Q: The target is HicB-like antitoxin of toxin-antitoxin system domain-containing protein, from Hyphomicrobiales, and the binder is an antibody Fv with a heavy and a light chain, each numbered straight through from its first residue.
Target sequence: MNYAIALIHEENGSFGISFPDFPGCISTASTIDEVIAKGGQALALHVEGMMEDGKTLPHLRGVRELRADPEMADWFEDATVAAIGVDLPKRVVRINISIDQGLLERIDRTAKALGQSRSAFLADAAKLHIADN
Starting binder, heavy and light chains: VH: QVQLVQSGAEVKKPGASVKVSCKASGYTFTKYNITWVRQAPGQGLEWMGWIYPKRDKTNYAQRLQGRVTMTTDTSTSTAYMELRSLRSDDTAVYYCARGHPFLGIQPNSPFGPWGQGTLVTVSS VL: DIQMTQSPSSLSASVGDRVTITCRASQSVYKVLNWYQQKPGKAPKLLISAADFLQSGVPSRFSGSGSGTDFTLTISSLQPDDFATYYCQQNYGGTSTFGQGTKLEIK

Predicted complex (target, then binder):
């Protein structure tokens, strides 16, 4: 479960919710309870639509990072800040690397002996190195 | 209550300029965008651009870029739209509108309330 | 720019009829779609924001639906005060575009 920062604004007895990291993901309701519920539903559908369209999901920024963004800072004025839960599908990211051919051959041989793909071997090795540092 | 009151009708010749004013009241002027929309006789609505008074930030429709200037005077809560090098197809009713209060300062807010409109006639 | 296409361009209907007006965007505008009513000589009036949120003071016979590229305004039982021109408007991405309008006339 990830959390996206939402901003809630009130005017004339109605509430709007927006998500700075998901431009266009908005909802409007008559009460704050309703707008939070509709906002969560809108966010889930918005993420689903982005995935169906093959779009890259954004980095979810925290309040501190968002307040530091000059384009977002004014948006916090008179806002109620909420953290809204969203399920972001786990995604494999394709990367390109340059590696010594001889090392790559050794990687492939070792991965095969362990019953792993090249990608699984490299990911496991990176996890171990990250954990030791 | 929120009100936007525009300046009166104008008649101009081709090549001239026009500056339409929009005086706002009933809210904190700097917290919302002012958007300008025009409507030629018998035609639909055409977005011209917006201005955000707090930061003096503007965004203009591409086909009007270079001919339009939007400004504000925060001491009088008044927005201005100036259109230069007028042509006969610039004849229209020009509206100002506030960005909708739910989203406030974002350009993706709905428009309202609107000013009463200002007819600008460009004829030789 | 995101183009907005309304259908139909004009419509004749009788009091009591159910009326449906559609709006299609050239690319997704998510739910950032508004509906306005305009009567001759008057500024547009906001009816619906965020595709489906009815504005205060707007009769409940008006409703909106849709997301992405396809949107609908429905008047469930047409009243004499509803004869006007209707516009959809996308406001996604910092610029705005209106549909060409739908003129609703008395049959």
Every structure and every verdict on binding discussed here is computed, not measured. The first mutation is heavy L103->F, in CDR-H3. What does the larger, aromatic side chain do?

A: Predicted affinity rises, and this design becomes the template. L103 rests against only one target residue, I26. F103 still covers I26 and also reaches the target's G16, I17 and T28. The likely reason is size: a broad, greasy ring can cover more of this mostly nonpolar patch than leucine can.

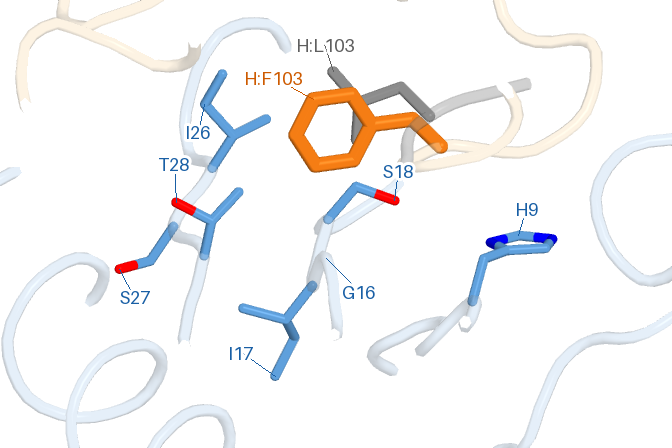
Heavy L103->F, with the old side chain in gray, the new one in orange and target residues including G16, I17, I26 and T28 in blue. Dashes in these pictures mark polar contacts in a single prediction; the text counts only contacts that most of the models share.

Q: Next, two mutations arrive together: heavy N108->Q, near the end of CDR-H3, and light K31->L, in CDR-L1. One lengthens a polar side chain, the other swaps a positive charge for a greasy group. How does the pair fare?

A: The double mutant is superior by the score and becomes the new template. Heavy N108 only grazes the target's I26, whereas Q108 lies against I26 and its side chain hydrogen-bonds to the backbone of the target's G24. Light K31 has only marginal contact with G24 and I26, whereas L31 settles against I26. Elsewhere, heavy F102 now touches the target's G16, and light D52 forms a salt bridge with the target's K38. Glutamine's extra length plausibly helps it reach G24, but the two mutations were made together, so neither can be given the credit.

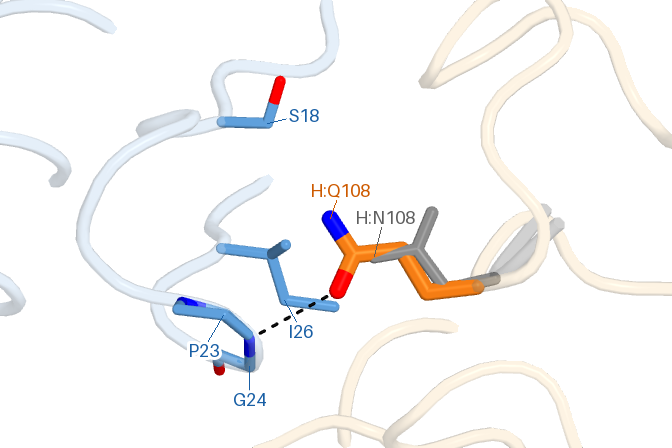
Heavy N108->Q beside target residues S18, P23, G24 and I26.

Q: Now light Y92->W, in CDR-L3. Tryptophan is bigger than tyrosine and still aromatic. Does the calculation like it?

A: No, it is disfavored by the calculation, and the template stays as it was. Y92 packs against the target's P23 and G24. W92 keeps its contact with G24 and trades the packing on P23 for a side-chain hydrogen bond to that residue's backbone. On contacts alone this looks like a fair exchange, so they don't explain the drop. Tryptophan's extra bulk may simply be hard to accommodate here.

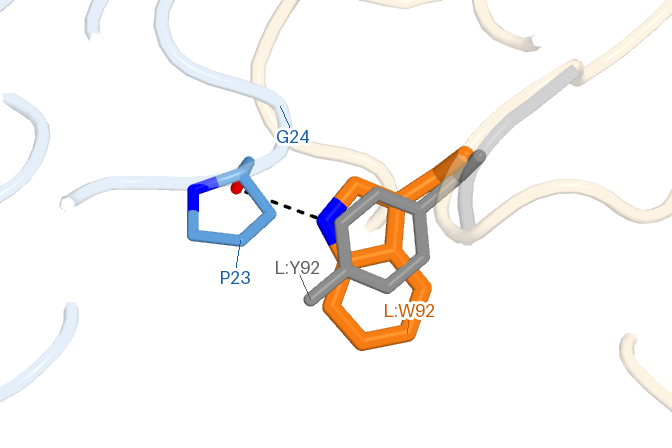
Light Y92->W beside target residues P23 and G24.

Q: Light V32->M, in CDR-L1, replaces a compact, branched side chain with a longer, flexible one. What happens?

A: This design is expected to be a weaker binder than the template, which is kept. The residue's own contacts survive: M32, like V32, lies against the target's G24 and I26. The losses are on the heavy chain. Q108 gives up both its hydrogen bond to the G24 backbone and its packing on I26, and H100 no longer touches the target's E11. Since Q108 and light 32 meet the same two target residues, the longer methionine may be crowding the glutamine out.

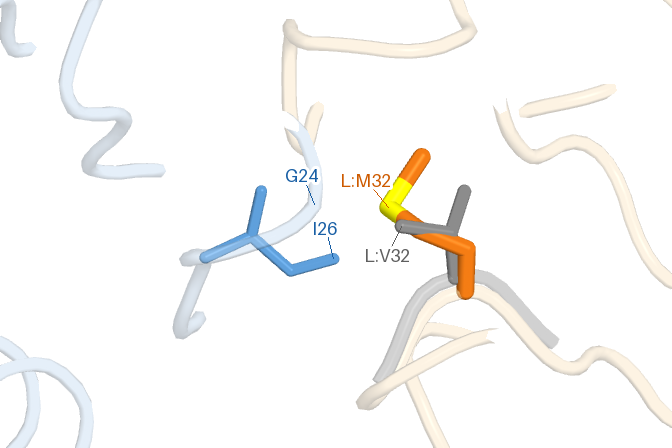
Light V32->M beside target residues G24 and I26.

Q: Back to CDR-H3, where heavy 103 is now phenylalanine. What if F103->M keeps the side chain greasy but removes the ring?

A: Predicted affinity falls, and F103 stays in the template. The ring touches the target's G16, I17, I26 and T28, while M103 holds on to I26 alone. Some neighbors on the heavy chain also let go: K31 loses its packing on the target's E77, H100 its contact with E11, and F102 its contact with F15. Greasiness by itself seems not to be enough at this position; a wide aromatic face probably covers the patch better.

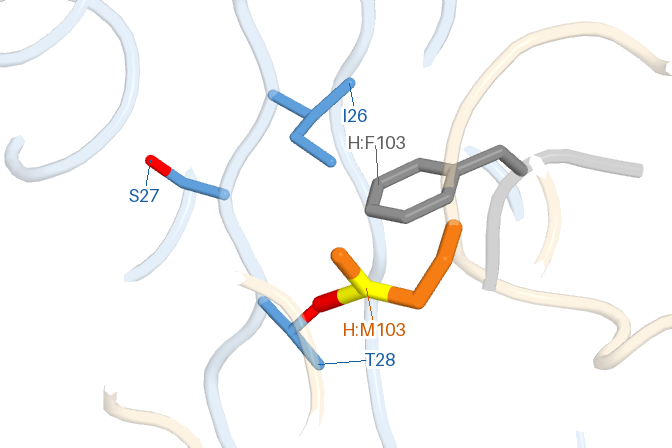
Heavy F103->M, with the old binder laid onto the new pose, beside target residues I26, S27 and T28.

Q: And heavy F103->R, which puts a long, positively charged side chain in the same place?

A: It is inferior by the score, so the template again stands. The modelled pose shifts, and R103 has only slight contact with the target's H9 and W75, with the whole set made by F103 gone. Heavy Y32 gains a hydrogen bond to the target's E11, but heavy H100 and P101 both leave E11, and heavy K31 leaves E77. A charged group is probably a poor match for a patch containing I17 and I26.

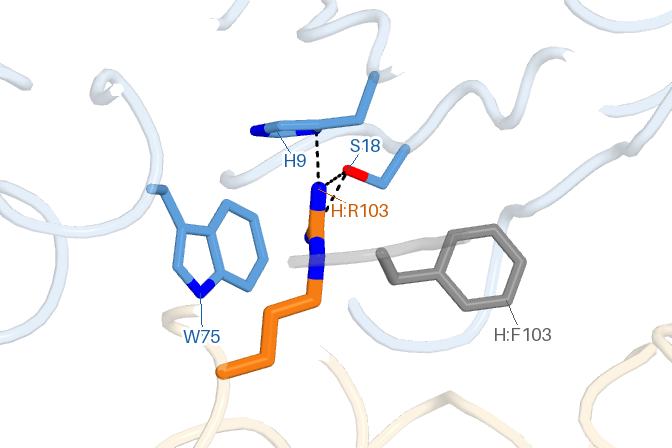
Heavy F103->R, with the old binder laid onto the new pose, beside target residues H9, S18 and W75.

Q: Two positions along, heavy I105->P swaps a flexible side chain for a rigid ring that also restrains the backbone. Is that tolerated in CDR-H3?

A: It is more than tolerated: the mutation is favored by the calculation, and P105 enters the template. I105 packs against the target's W75, and P105 does the same while also touching D74. The one loss listed is heavy K31's packing on E77. Proline's stiffness may help hold the loop in a shape suited to binding, though the contacts can't show that directly.

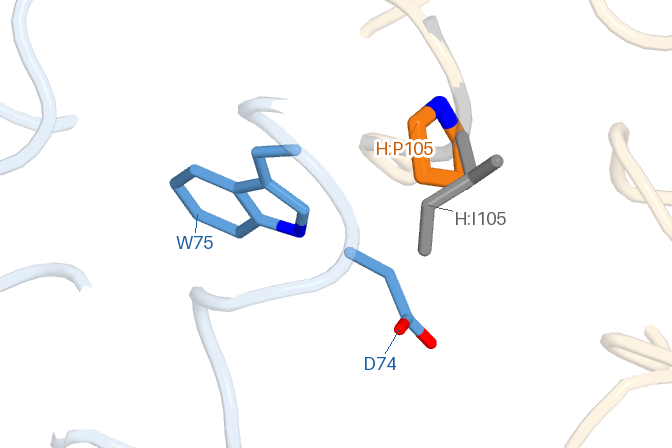
Heavy I105->P beside target residues D74 and W75.

Q: Heavy F102->I, also in CDR-H3, exchanges an aromatic ring for a smaller, branched side chain. Position 103 did better with a ring than without one. Does its neighbor follow the same rule?

A: It does not. This design is expected to be a stronger binder, and I102 joins the template. F102 touches the target's E11, S14, F15, G16 and T28, while I102 keeps only S14, F15 and G16. So the prediction improves even as contacts are lost, and the contact list can't account for it. One possibility is that a smaller side chain simply fits better here.

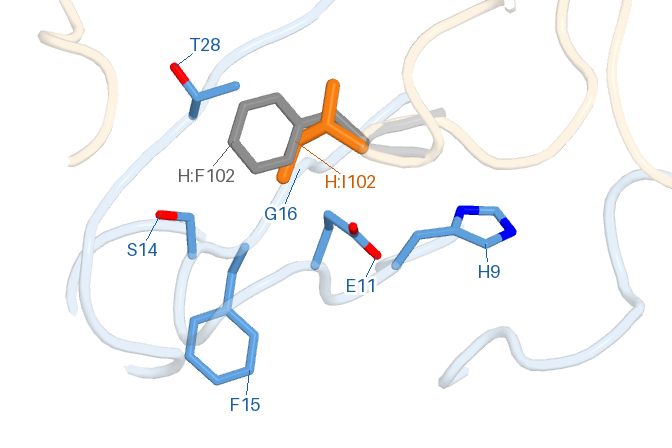
Heavy F102->I beside target residues including E11, S14, F15, G16 and T28.

Q: Light L31 came in as half of a pair. What does light L31->M do, one greasy side chain for another?

A: Predicted affinity holds about level, so the template is unchanged. In the current template L31 only skims the target's G24, I26 and A42. M31 forms a hydrogen bond with G24, but backbone to backbone, so the methionine side chain doesn't make it. With so little contact to start from, a similar greasy side chain would be expected to change little.

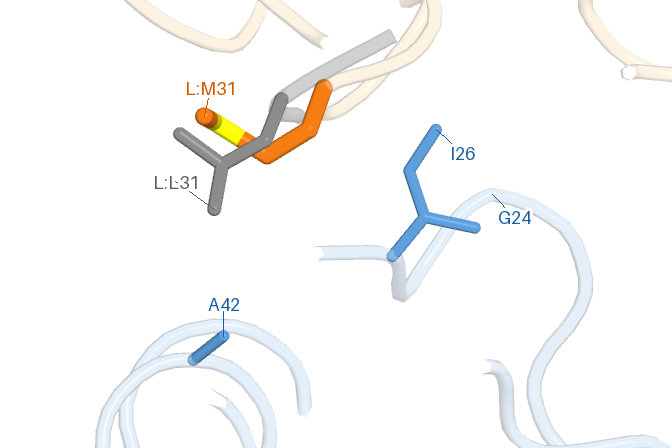
Light L31->M beside target residues G24, I26 and A42.

Q: Light 92 disliked tryptophan. What about going smaller, with light Y92->I?

A: By the score it is neither superior nor inferior to any meaningful degree, and the template keeps Y92. Tyrosine packs against the target's P23 and G24, and I92 barely reaches either. Losing that contact costs little in the prediction, which suggests that the tyrosine ring contributes only modestly.

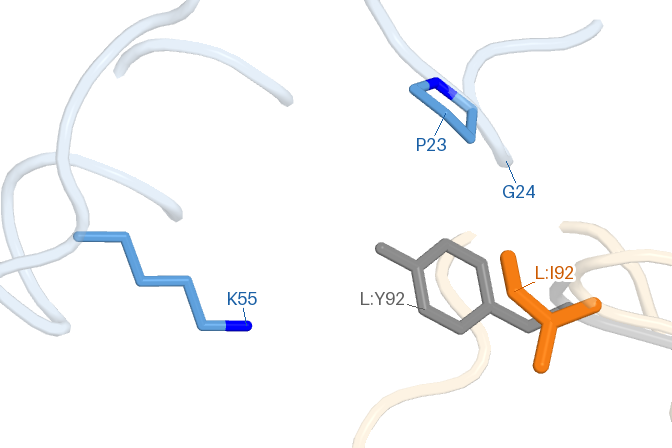
Light Y92->I beside target residues P23, G24 and K55.

Q: Heavy G104->R, between F103 and P105, adds a long, charged side chain where there was none. The target has several acidic residues nearby. How does it score?

A: Predicted affinity falls by a large margin, and G104 stays. This happens despite new contacts: R104 forms a salt bridge with the target's D78, packs against H9 and hydrogen-bonds to H9 through its own backbone, where G104 had only grazed that residue. The one listed loss, heavy H100's contact with E11, looks too small to explain so large a drop. Perhaps this tight spot in the loop needs glycine's small size and flexibility, and a salt bridge can't make up for losing them.

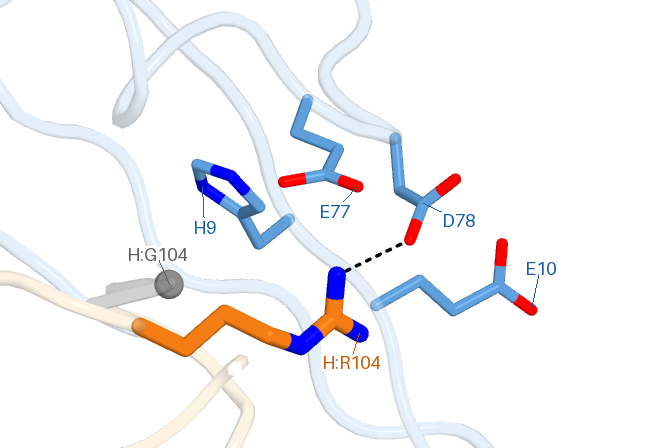
Heavy G104->R beside target residues H9, E10, E77 and D78.

Q: Heavy 102 is now isoleucine. Would heavy I102->Y, an aromatic ring with a polar hydroxyl, do any better?

A: It is disfavored by the calculation, and I102 is retained. Y102 keeps every contact isoleucine has, with the target's S14, F15 and G16, and adds T28. Once more, more contact doesn't mean a better prediction. Both rings tried here, phenylalanine and tyrosine, score below isoleucine, which fits the idea that a bulky aromatic group is a poor fit at this position.

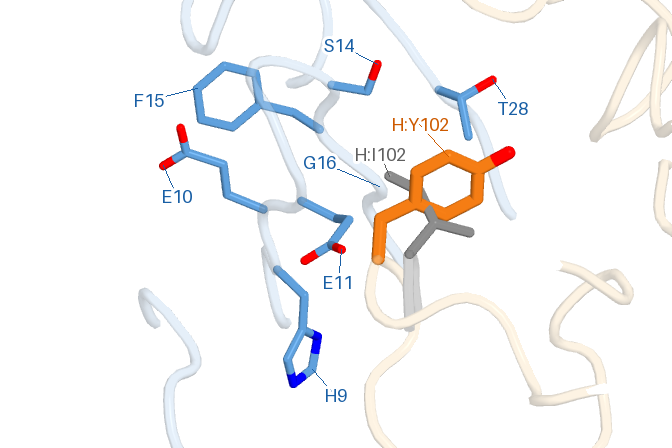
Heavy I102->Y beside target residues including S14, F15, G16 and T28.

Q: Light L31->S makes that position small and polar. Does it matter?

A: Hardly: the design is expected to bind about as well as the template, which stays as it is. S31 still brushes G24 and I26 on the target and loses only the faint touch on A42. A side chain with so little contact probably has little to lose.

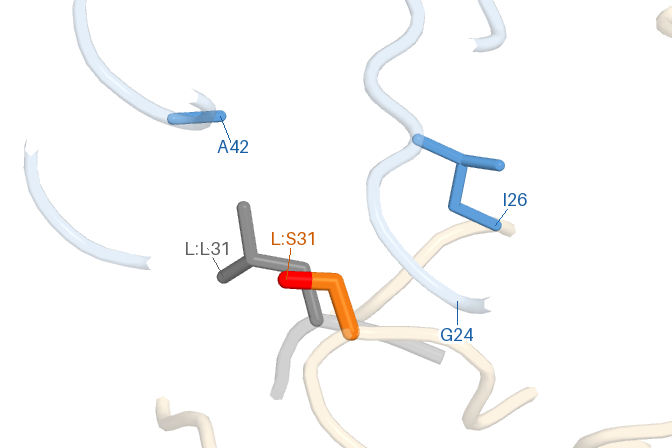
Light L31->S beside target residues G24, I26 and A42.

Q: Light V32->T keeps nearly the same shape as valine but adds a hydroxyl. How does it compare?

A: The calculation favors neither one, and V32 remains. T32 packs against the target's G24 and I26 just as valine does. Threonine is close to valine in size, so the contrast with methionine suggests that length matters more here than a little polarity.

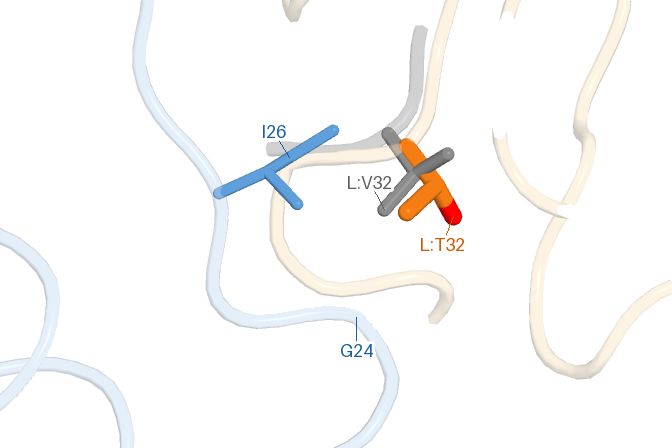
Light V32->T beside target residues G24 and I26.

Q: Another pair: heavy Q106->Y, in CDR-H3, with light F53->Q, in CDR-L2. One position gains a ring and the other loses one. What is the result?

A: The double mutant is inferior by the score, and the template is kept. Heavy Q106 hydrogen-bonds to the target's S18 and packs on W75. Y106 packs on S18, I26 and W75, and its side chain hydrogen-bonds to the G24 backbone. Light F53 lies against the target's S14, T28, A29 and S30, while Q53 packs only on T28 and hydrogen-bonds to T28 and K38. Light D52 loses its salt bridge with K38, and heavy H100 its contact with E11; heavy I102 gains contact with E11, and light Y30 a hydrogen bond to D53. Losing F53's greasy cover may be part of the cost, but the pair can't be separated.

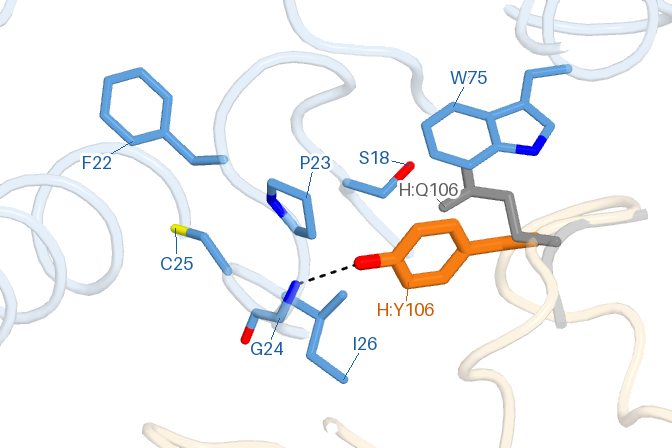
Heavy Q106->Y beside target residues including S18, G24, I26 and W75.

Q: Which design is best overall, then, and how far has it moved from the start?

A: It is the template that carries heavy F102->I, L103->F, I105->P and N108->Q together with light K31->L. It is predicted to bind far better than the starting design, and its modelled interface is a confident one.
Best design, heavy and light chains: VH: QVQLVQSGAEVKKPGASVKVSCKASGYTFTKYNITWVRQAPGQGLEWMGWIYPKRDKTNYAQRLQGRVTMTTDTSTSTAYMELRSLRSDDTAVYYCARGHPIFGPQPQSPFGPWGQGTLVTVSS VL: DIQMTQSPSSLSASVGDRVTITCRASQSVYLVLNWYQQKPGKAPKLLISAADFLQSGVPSRFSGSGSGTDFTLTISSLQPDDFATYYCQQNYGGTSTFGQGTKLEIK

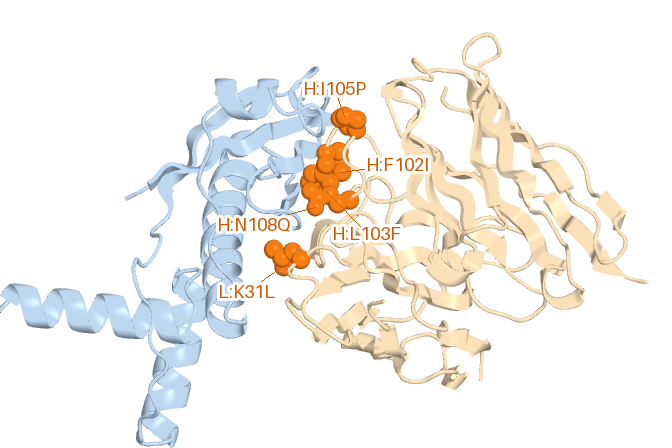
The whole final complex, with the target in pale blue, the binder in pale orange and the side chains that differ from the start as orange spheres.

Q: What does this target want from a binder?

A: The predictions favor a CDR-H3 that fits closely over the target's nonpolar patch. Heavy 103 wants a large aromatic side chain over G16, I17, I26 and T28: phenylalanine outscores leucine, methionine and arginine. Heavy 102, right beside it, wants the opposite, with isoleucine ahead of both phenylalanine and tyrosine. Heavy 104 is best left as glycine, since arginine there is heavily penalized, and proline beats isoleucine at 105, against D74 and W75.

Around G24 and I26, the light chain does best with compact side chains. Valine or threonine suits light 32, but methionine does not. Light 92 accepts tyrosine or isoleucine but not tryptophan. Light 31 takes leucine, methionine or serine about equally well. Heavy Q108 reaches the G24 backbone, though its benefit was only seen together with light K31->L. Keeping heavy Q106 and light F53 is the safer choice, although which of their changes did the harm is unknown.

Charge belongs at the edges. Heavy K31, K54, R55 and K57 form salt bridges with the target's acidic D78, D74, E77 and E71, heavy Y52 hydrogen-bonds to D74, and light D52 pairs with K38. None of these six was varied, so their value is inferred from contacts alone. What to avoid is a charge at heavy 103 or 104, and the assumption that more contacts mean a better binder: at heavy 102 and 104, mutations that added contacts scored worse.